# Pairing a minibinder with an exposed strand of toluene-4-monooxygenase protein B

An exposed β-strand poses a double chemical problem: its backbone needs hydrogen-bond partners, while the nonpolar side chains beside it need a cover that fits without prying those bonds apart. Such a strand is the site here, on bacterial toluene-4-monooxygenase system protein B. All structures and effects below come from a structure prediction model, and real binding may differ.

Target sequence: MALFPISSKFDGDFVLKLVAVDSENTIDEVAAAAAEHSVGIHVADQPGKVSRARAEGATEPFPRDMKLSETGLEPTDTVEFYFSEV

Starting minibinder, 92 residues: SNDNIVLEIFKEVTKQHLDEIEQIPLPKGHPVVVAVKLTGEDPQGRRITFELYITIAGVIVEIEAENVTFDEFKQILMERMRIAIDKVKAQQ

Here is the predicted structure of the unmutated complex.
């Protein structure tokens, strides 16, 4: 278990955030941590959709069950989150 | 843009304190959040107004600053990060 800070950029959120998570968290768990500080506060919740994560500027999201340590991201890298259909 | 410059300063300051942040025994869930909200800028984009919130292990450090340069923003962020880290260490 290792502390892994990310720069969280949730779609529609204009507040710059760093959120520290565990390097062994799955992408779903990281998205949940990021959402806690954005969704329902600075962006509207979208029930029935899932939050996906991608590297800054990427077009394809990480697999939801991939571990953060497996993504190739480095501490403080920007991770973009957005809502997607299930 | 000003958002990109602020983000790069934000990342730089976080990296400078990363070793100390990683040593903090953090509670489950939400150990560290640093948030910056831009609330204004001058017409030439050389000064910003912002709200800063740093939360580490239940310690909260907040400040607002008006019409500051990017260098002043960086100094404020470094100072407030130091205050937050020192408060957390004092509680351990």
């Amino acid at each position: 278990m290792a502390l892994f800070p990310i720069s969280s950029k949730f779609d529609g959120d204009f507040v710059l955030k760093l959120v520290a998570v565990d390097s062994e968290n799955t992408i779903d768990e990281v998205a949940a941590a990021a959402a806690e500080h954005s969704v329902g506060i600075h962006v509207a919740d979208q029930p029935g959709k899932v939050s996906r994560a991608r590297a800054e500027g990427a077009t394809e999201p990480f697999p939801r069950d991939m571990k953060l340590s497996e993504t190739g991201l480095e501490p403080t890298d920007t991770v973009e989150f957005y809502f997607s259909e299930v | 843009s000003n958002d990109n410059i602020v983000l790069e300063i934000f990342k730089e300051v976080t990296k400078q304190h990363l070793d100390e942040i990683e040593q903090i025994p953090l509670p489950k869930g939400h150990p560290v959040v640093v948030a910056v909200k831009l609330t204004g800028e001058d017409p030439q984009g050389r000064r910003i107004t912002f709200e800063l919130y740093i939360t580490i292990a239940g310690v909260i450090v907040e400040i607002e600053a008006e019409n500051v340069t990017f260098d002043e923003f960086k100094q404020i962020l470094m100072e407030r990060m130091r205050i937050a880290i020192d408060k957390v260490k004092a509680q351990q």

The binder's first strand pairs with the target's, with backbone hydrogen bonds from Val32, Val34 and Val36 to target Ala20, Leu18 and Leu16, respectively. Its first helix lies over those target leucines and extends toward target Pro5 and Thr76. Each variant is made from, and compared with, the working design, meaning the best one so far.

## L26I

Binder Leu26, in the loop after the helix, rests against target Leu3. Changing it to isoleucine makes no appreciable predicted difference. The isomer keeps the contact, suggesting that branching matters little here, and leucine stays.

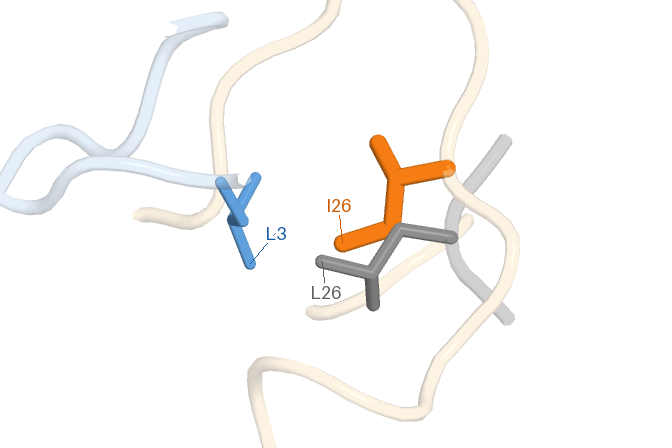
L26I beside target Leu3, with the old side chain gray, the new one orange and target residues blue. These views use one predicted model apiece and draw its polar contacts as dashes; only those that persist from model to model count as bonds in the text.

## V34E

Glutamate replaces binder Val34, whose backbone bonds to target Leu18 in the middle of the paired strand. The variant is less likely to bind, by the model, and has no reliable placement. Glutamate could make the same backbone bonds, so the likely trouble is its charge near nonpolar surface or its weaker preference for strands.

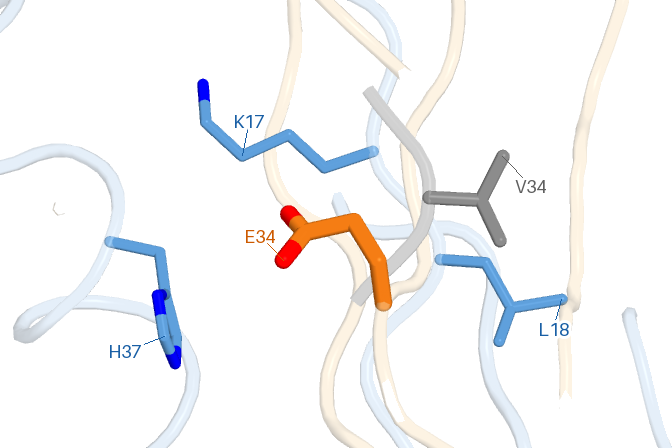
V34E laid onto the earlier design's pose, with target Lys17, Leu18 and His37.

## L7F/F10K

In the binder helix, Leu7 touches target Leu16, while Phe10 spans target Leu16, Lys17 and Leu18. Making them phenylalanine and lysine gives a predicted loss. The docking becomes uncertain; a charge over the leucines is a plausible cause, but added bulk at position 7 could also contribute.

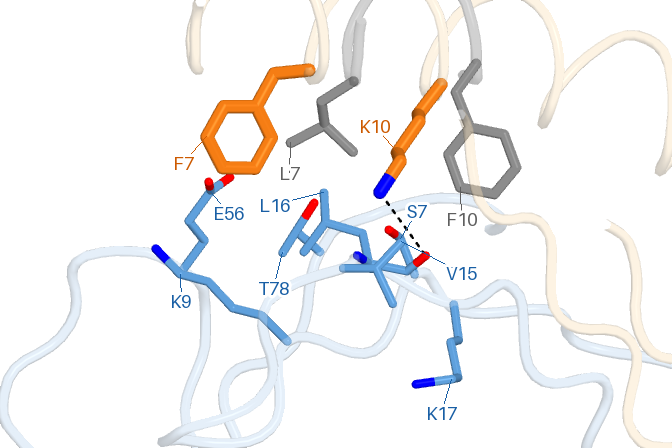
L7F/F10K, with target residues including Ser7, Val15, Leu16 and Lys17.

## V33G

Binder Val33 reaches from the strand to His37 on a target helix. Cutting it back to glycine is expected to hurt. The model no longer settles on a complex, perhaps because glycine both removes that packing and loosens the strand.

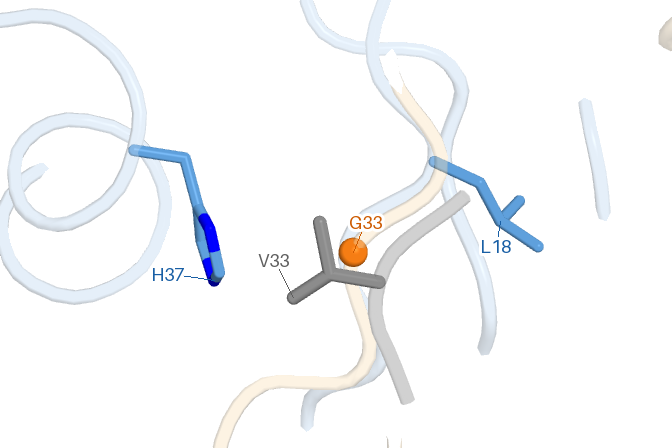
V33G near target Leu18 and His37.

## K11H/V32W

Histidine replaces binder Lys11, which grazes target Ser7, Glu56, Thr76 and Thr78 from the helix. Tryptophan replaces Val32, which pairs with and leans against target Ala20. The modelled interface deteriorates, leaving no trustworthy contacts. The large indole may crowd the end of the strand, though neither mutation is tested alone.

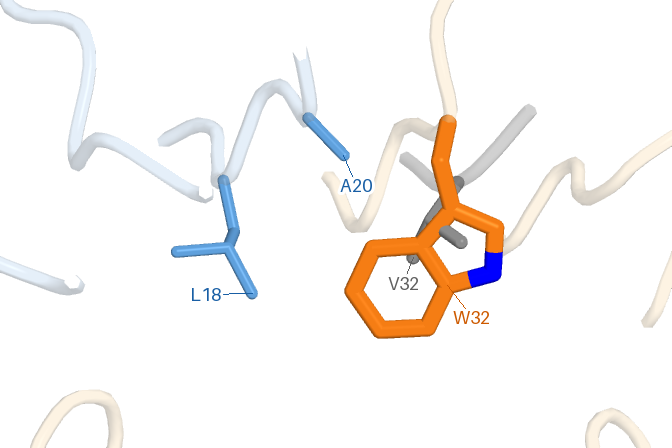
V32W beside target Leu18 and Ala20.

## F10D

Aspartate takes the place of binder Phe10, the ring covering target Leu16, Lys17 and Leu18. The predicted effect is negative, and the binder's position is left in doubt. A short carboxylate would probably have to shed water against the leucines with little in return.

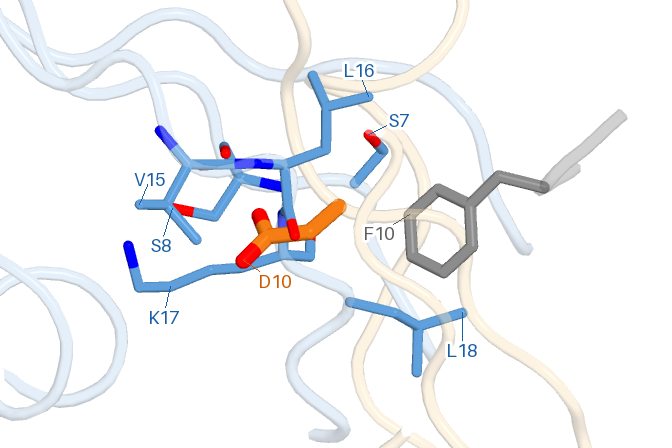
F10D laid onto the earlier design's pose, with target residues including Leu16, Lys17 and Leu18.

## E22W/L26I

Binder Glu22, late in the helix, only skims target Leu3; it becomes tryptophan while Leu26, against the same leucine, becomes isoleucine. The predicted effect is neutral, and neither is kept. This complex cannot be placed with confidence, so contacts do not explain the tie.

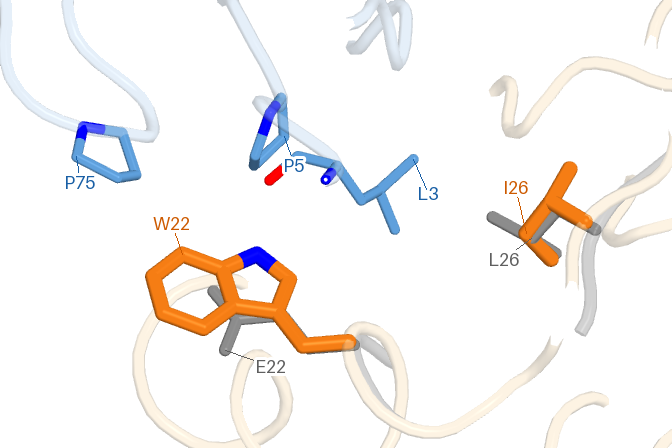
E22W/L26I with target Leu3, Pro5 and Pro75.

## L7M/T14K

Along the binder helix, methionine replaces Leu7 over target Leu16, and lysine replaces Thr14 against target Leu18 and Thr76. Together they bring a predicted loss, with no dependable geometry. A long, charged chain may fit poorly in threonine's space, but its effect cannot be separated from the methionine's.

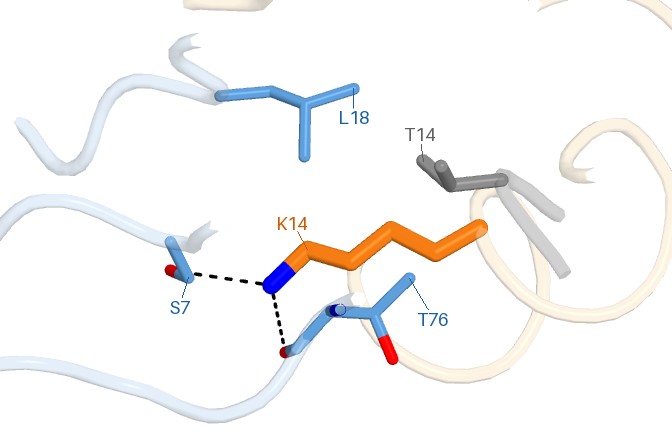
T14K among target Ser7, Leu18 and Thr76.

## F10I

Binder Phe10, lying across target Leu16, Lys17 and Leu18, becomes isoleucine. The predicted gain is large, and this is the new working design.

Ile10 has a narrower footprint, on target Leu18. Farther along the helix, binder Leu18 and Glu22 now press against target Leu3, and Glu22 hydrogen-bonds to its backbone, although Val32 loses its packing with target Ala20. A smaller side chain probably lets the whole helix seat better, provided it is nonpolar, unlike lysine and aspartate.

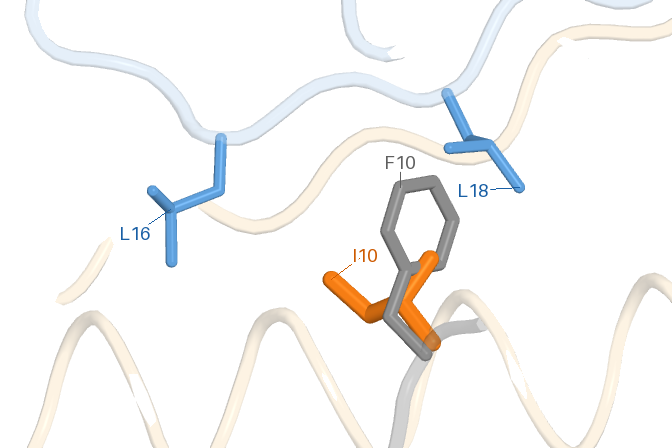
F10I with target Leu16 and Leu18, the old binder laid onto the new pose.

## V36L

Binder Val36, paired through its backbone with target Leu16, is lengthened to leucine. By the model, binding is about as likely as before. The backbone bond survives, presumably indifferent to the extra carbon, and valine is retained.

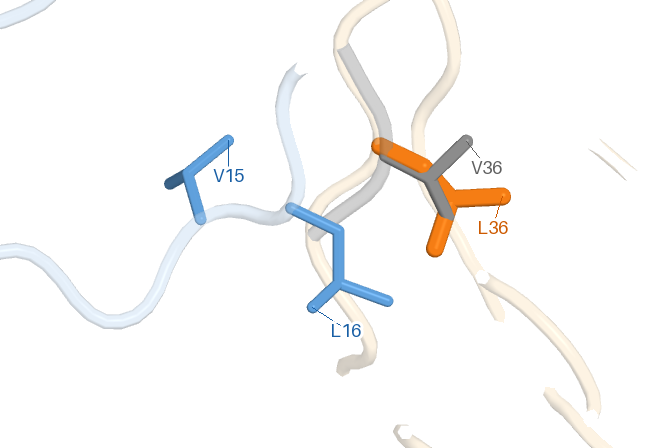
V36L next to target Val15 and Leu16.

## D3F/E22M

Phenylalanine replaces binder Asp3, which meets target Leu16 at the start of the helix. Methionine replaces Glu22, which touches target Ala2 and Leu3 and bonds to the latter's backbone. The modelled interface deteriorates sharply, and no clear arrangement emerges. Methionine cannot stand in for that hydrogen bond, but the new ring might instead be displacing the helix; the cause is unresolved.

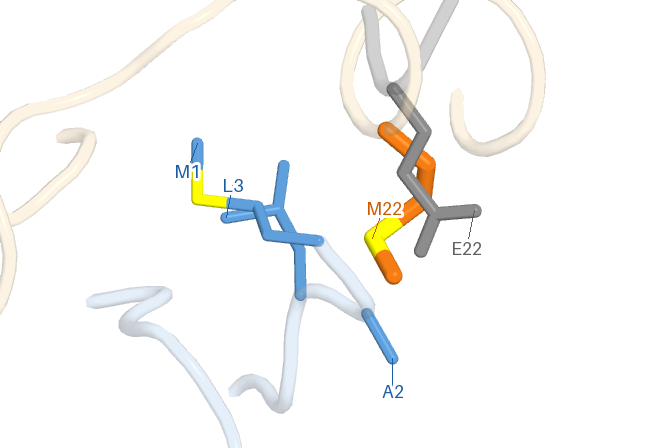
E22M laid onto the earlier design's pose, with target Met1, Ala2 and Leu3.

## L7Q

In the working design, binder Leu7 only brushes target Ser7 and Leu16. Substituting glutamine leaves the prediction essentially level, so it is not adopted. Gln7 hydrogen-bonds to target Ser7 and the backbone of target Lys17, while binder Lys11 loses its bond to the backbone of target Thr76. These changes may simply cancel.

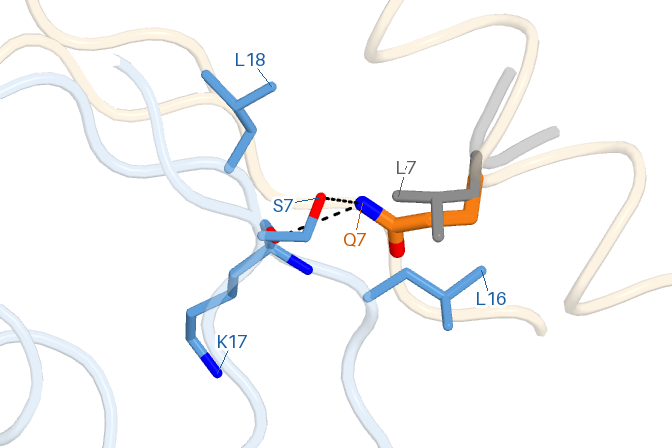
L7Q with target Ser7, Leu16, Lys17 and Leu18.

## D3R/Y53E

Binder Asp3, against target Leu16, becomes arginine, and Tyr53, which skirts target Lys17 and His37 from the second strand, becomes glutamate. The pair is expected to help, and both enter the working design.

Arg3 keeps the Leu16 contact and adds a hydrogen bond to the backbone of target Phe14, while Glu53 only grazes target His37. Arginine's long reach and hydrogen-bond donors suit an exposed backbone carbonyl, though either mutation could account for the gain.

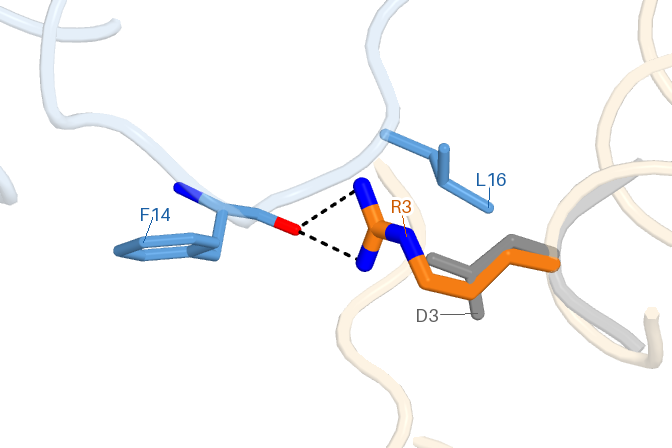
D3R beside target Phe14 and Leu16.

## E22D

Binder Glu22, in contact with target Ala2 and Leu3 and bonded to the Leu3 backbone, is shortened to aspartate. The prediction hardly moves, and glutamate stays. Asp22 still touches Leu3 without the hydrogen bond, suggesting that this bond is dispensable.

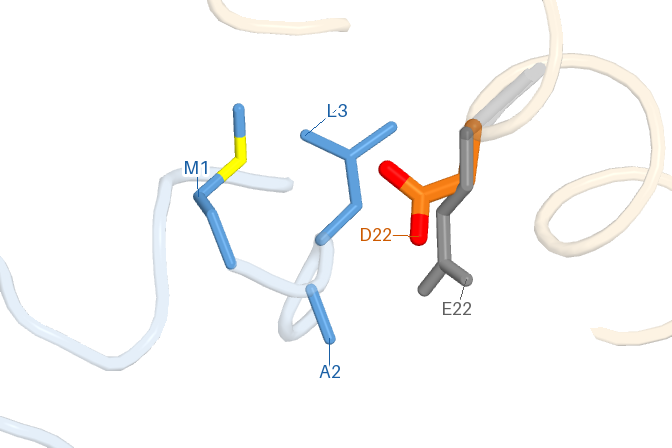
E22D near target Met1, Ala2 and Leu3.

## P27V/A35V

Valines replace binder Pro27, a loop residue with no consistent target contact, and Ala35, which sits against target Lys17 from the paired strand. The variant is more likely to bind, by the model, and both are carried forward.

Val35 stays on Lys17, and Val27 lightly touches target Met1 and Leu3. Binder Leu7, Leu18 and Pro31 gain packing with target Leu16, Ala20 and Val21, respectively, while Glu22 leaves target Ala2. Valine may steady the strand, or removing proline may let the loop settle; the two are not tested separately.

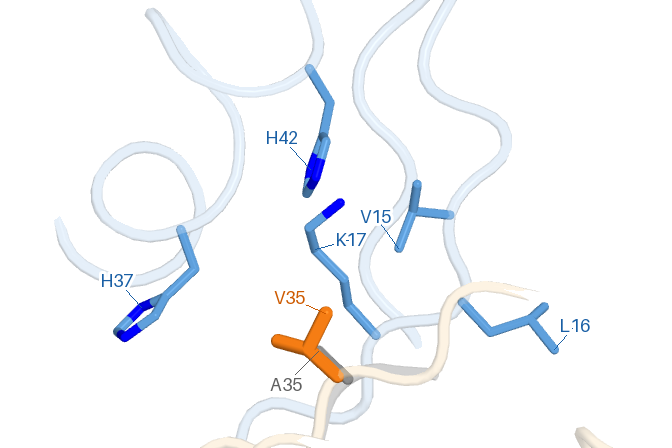
A35V with target Val15, Leu16, Lys17, His37 and His42.

## E22A

Alanine replaces binder Glu22, which lies against target Leu3 and bonds to its backbone. The predicted effect is neutral, leaving the working design as it is. Ala22 keeps the packing, so a methyl group appears sufficient here.

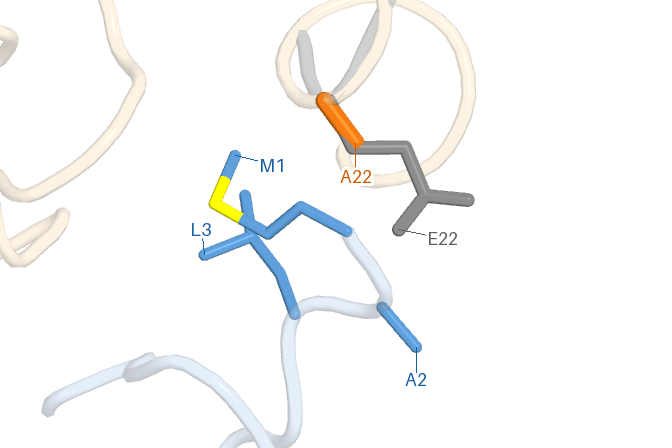
E22A beside target Met1, Ala2 and Leu3.

## L18Y

Binder Leu18, projecting from the helix among target Leu3, Pro5 and Ala20, becomes tyrosine. The result is a predicted loss. Tyr18 holds Pro5 and Ala20 but gives up Leu3, which binder Val32 now touches. The long, flat phenol probably fits this nonpolar cluster less well than leucine does.

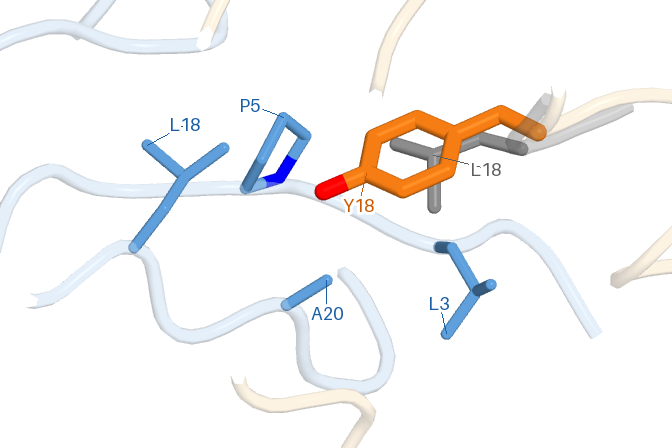
L18Y among target Leu3, Pro5, Leu18 and Ala20.

## What this target wants

The best design combines D3R/F10I/P27V/A35V/Y53E. By the model, it is far more likely to bind than the start, and its interface is predicted with confidence.

Final sequence: SNRNIVLEIIKEVTKQHLDEIEQIPLVKGHPVVVVVKLTGEDPQGRRITFELEITIAGVIVEIEAENVTFDEFKQILMERMRIAIDKVKAQQ

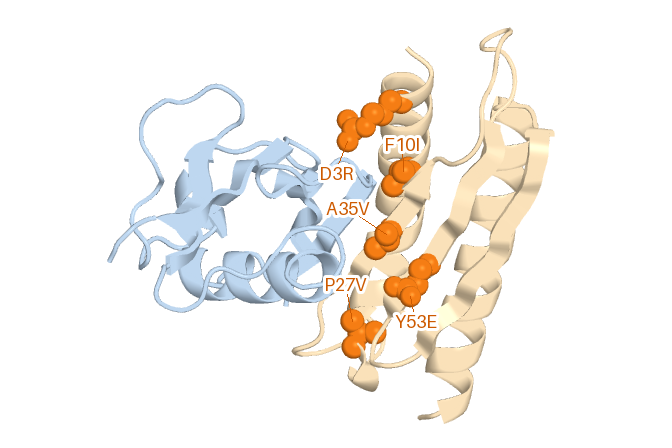
The final complex, with the target pale blue, the binder pale orange and side chains that differ from the start as orange spheres.

The predictions favor a valine-rich binder strand from position 32 to 36, pairing with target Ala20, Leu18 and Leu16, while Val33 covers target Val19 and His37 and Val35 meets target Lys17. On the helix they favor branched aliphatic side chains: above all Ile10 over target Leu16 and Leu18, and also binder Leu18 among target Leu3, Pro5 and Ala20. At the rim, binder Arg3 and Lys11 reach the target backbone at Phe14 and Thr76. Binder positions 7, 22, 26 and 36 tolerate some substitution.

The model disfavors aspartate at binder position 10, glutamate at 34, glycine at 33, and the aromatic rings tried at 10 and 18. Lysine at 10 or 14 and large rings at 3, 7 or 32 are also suspect, though that evidence comes only from paired mutations.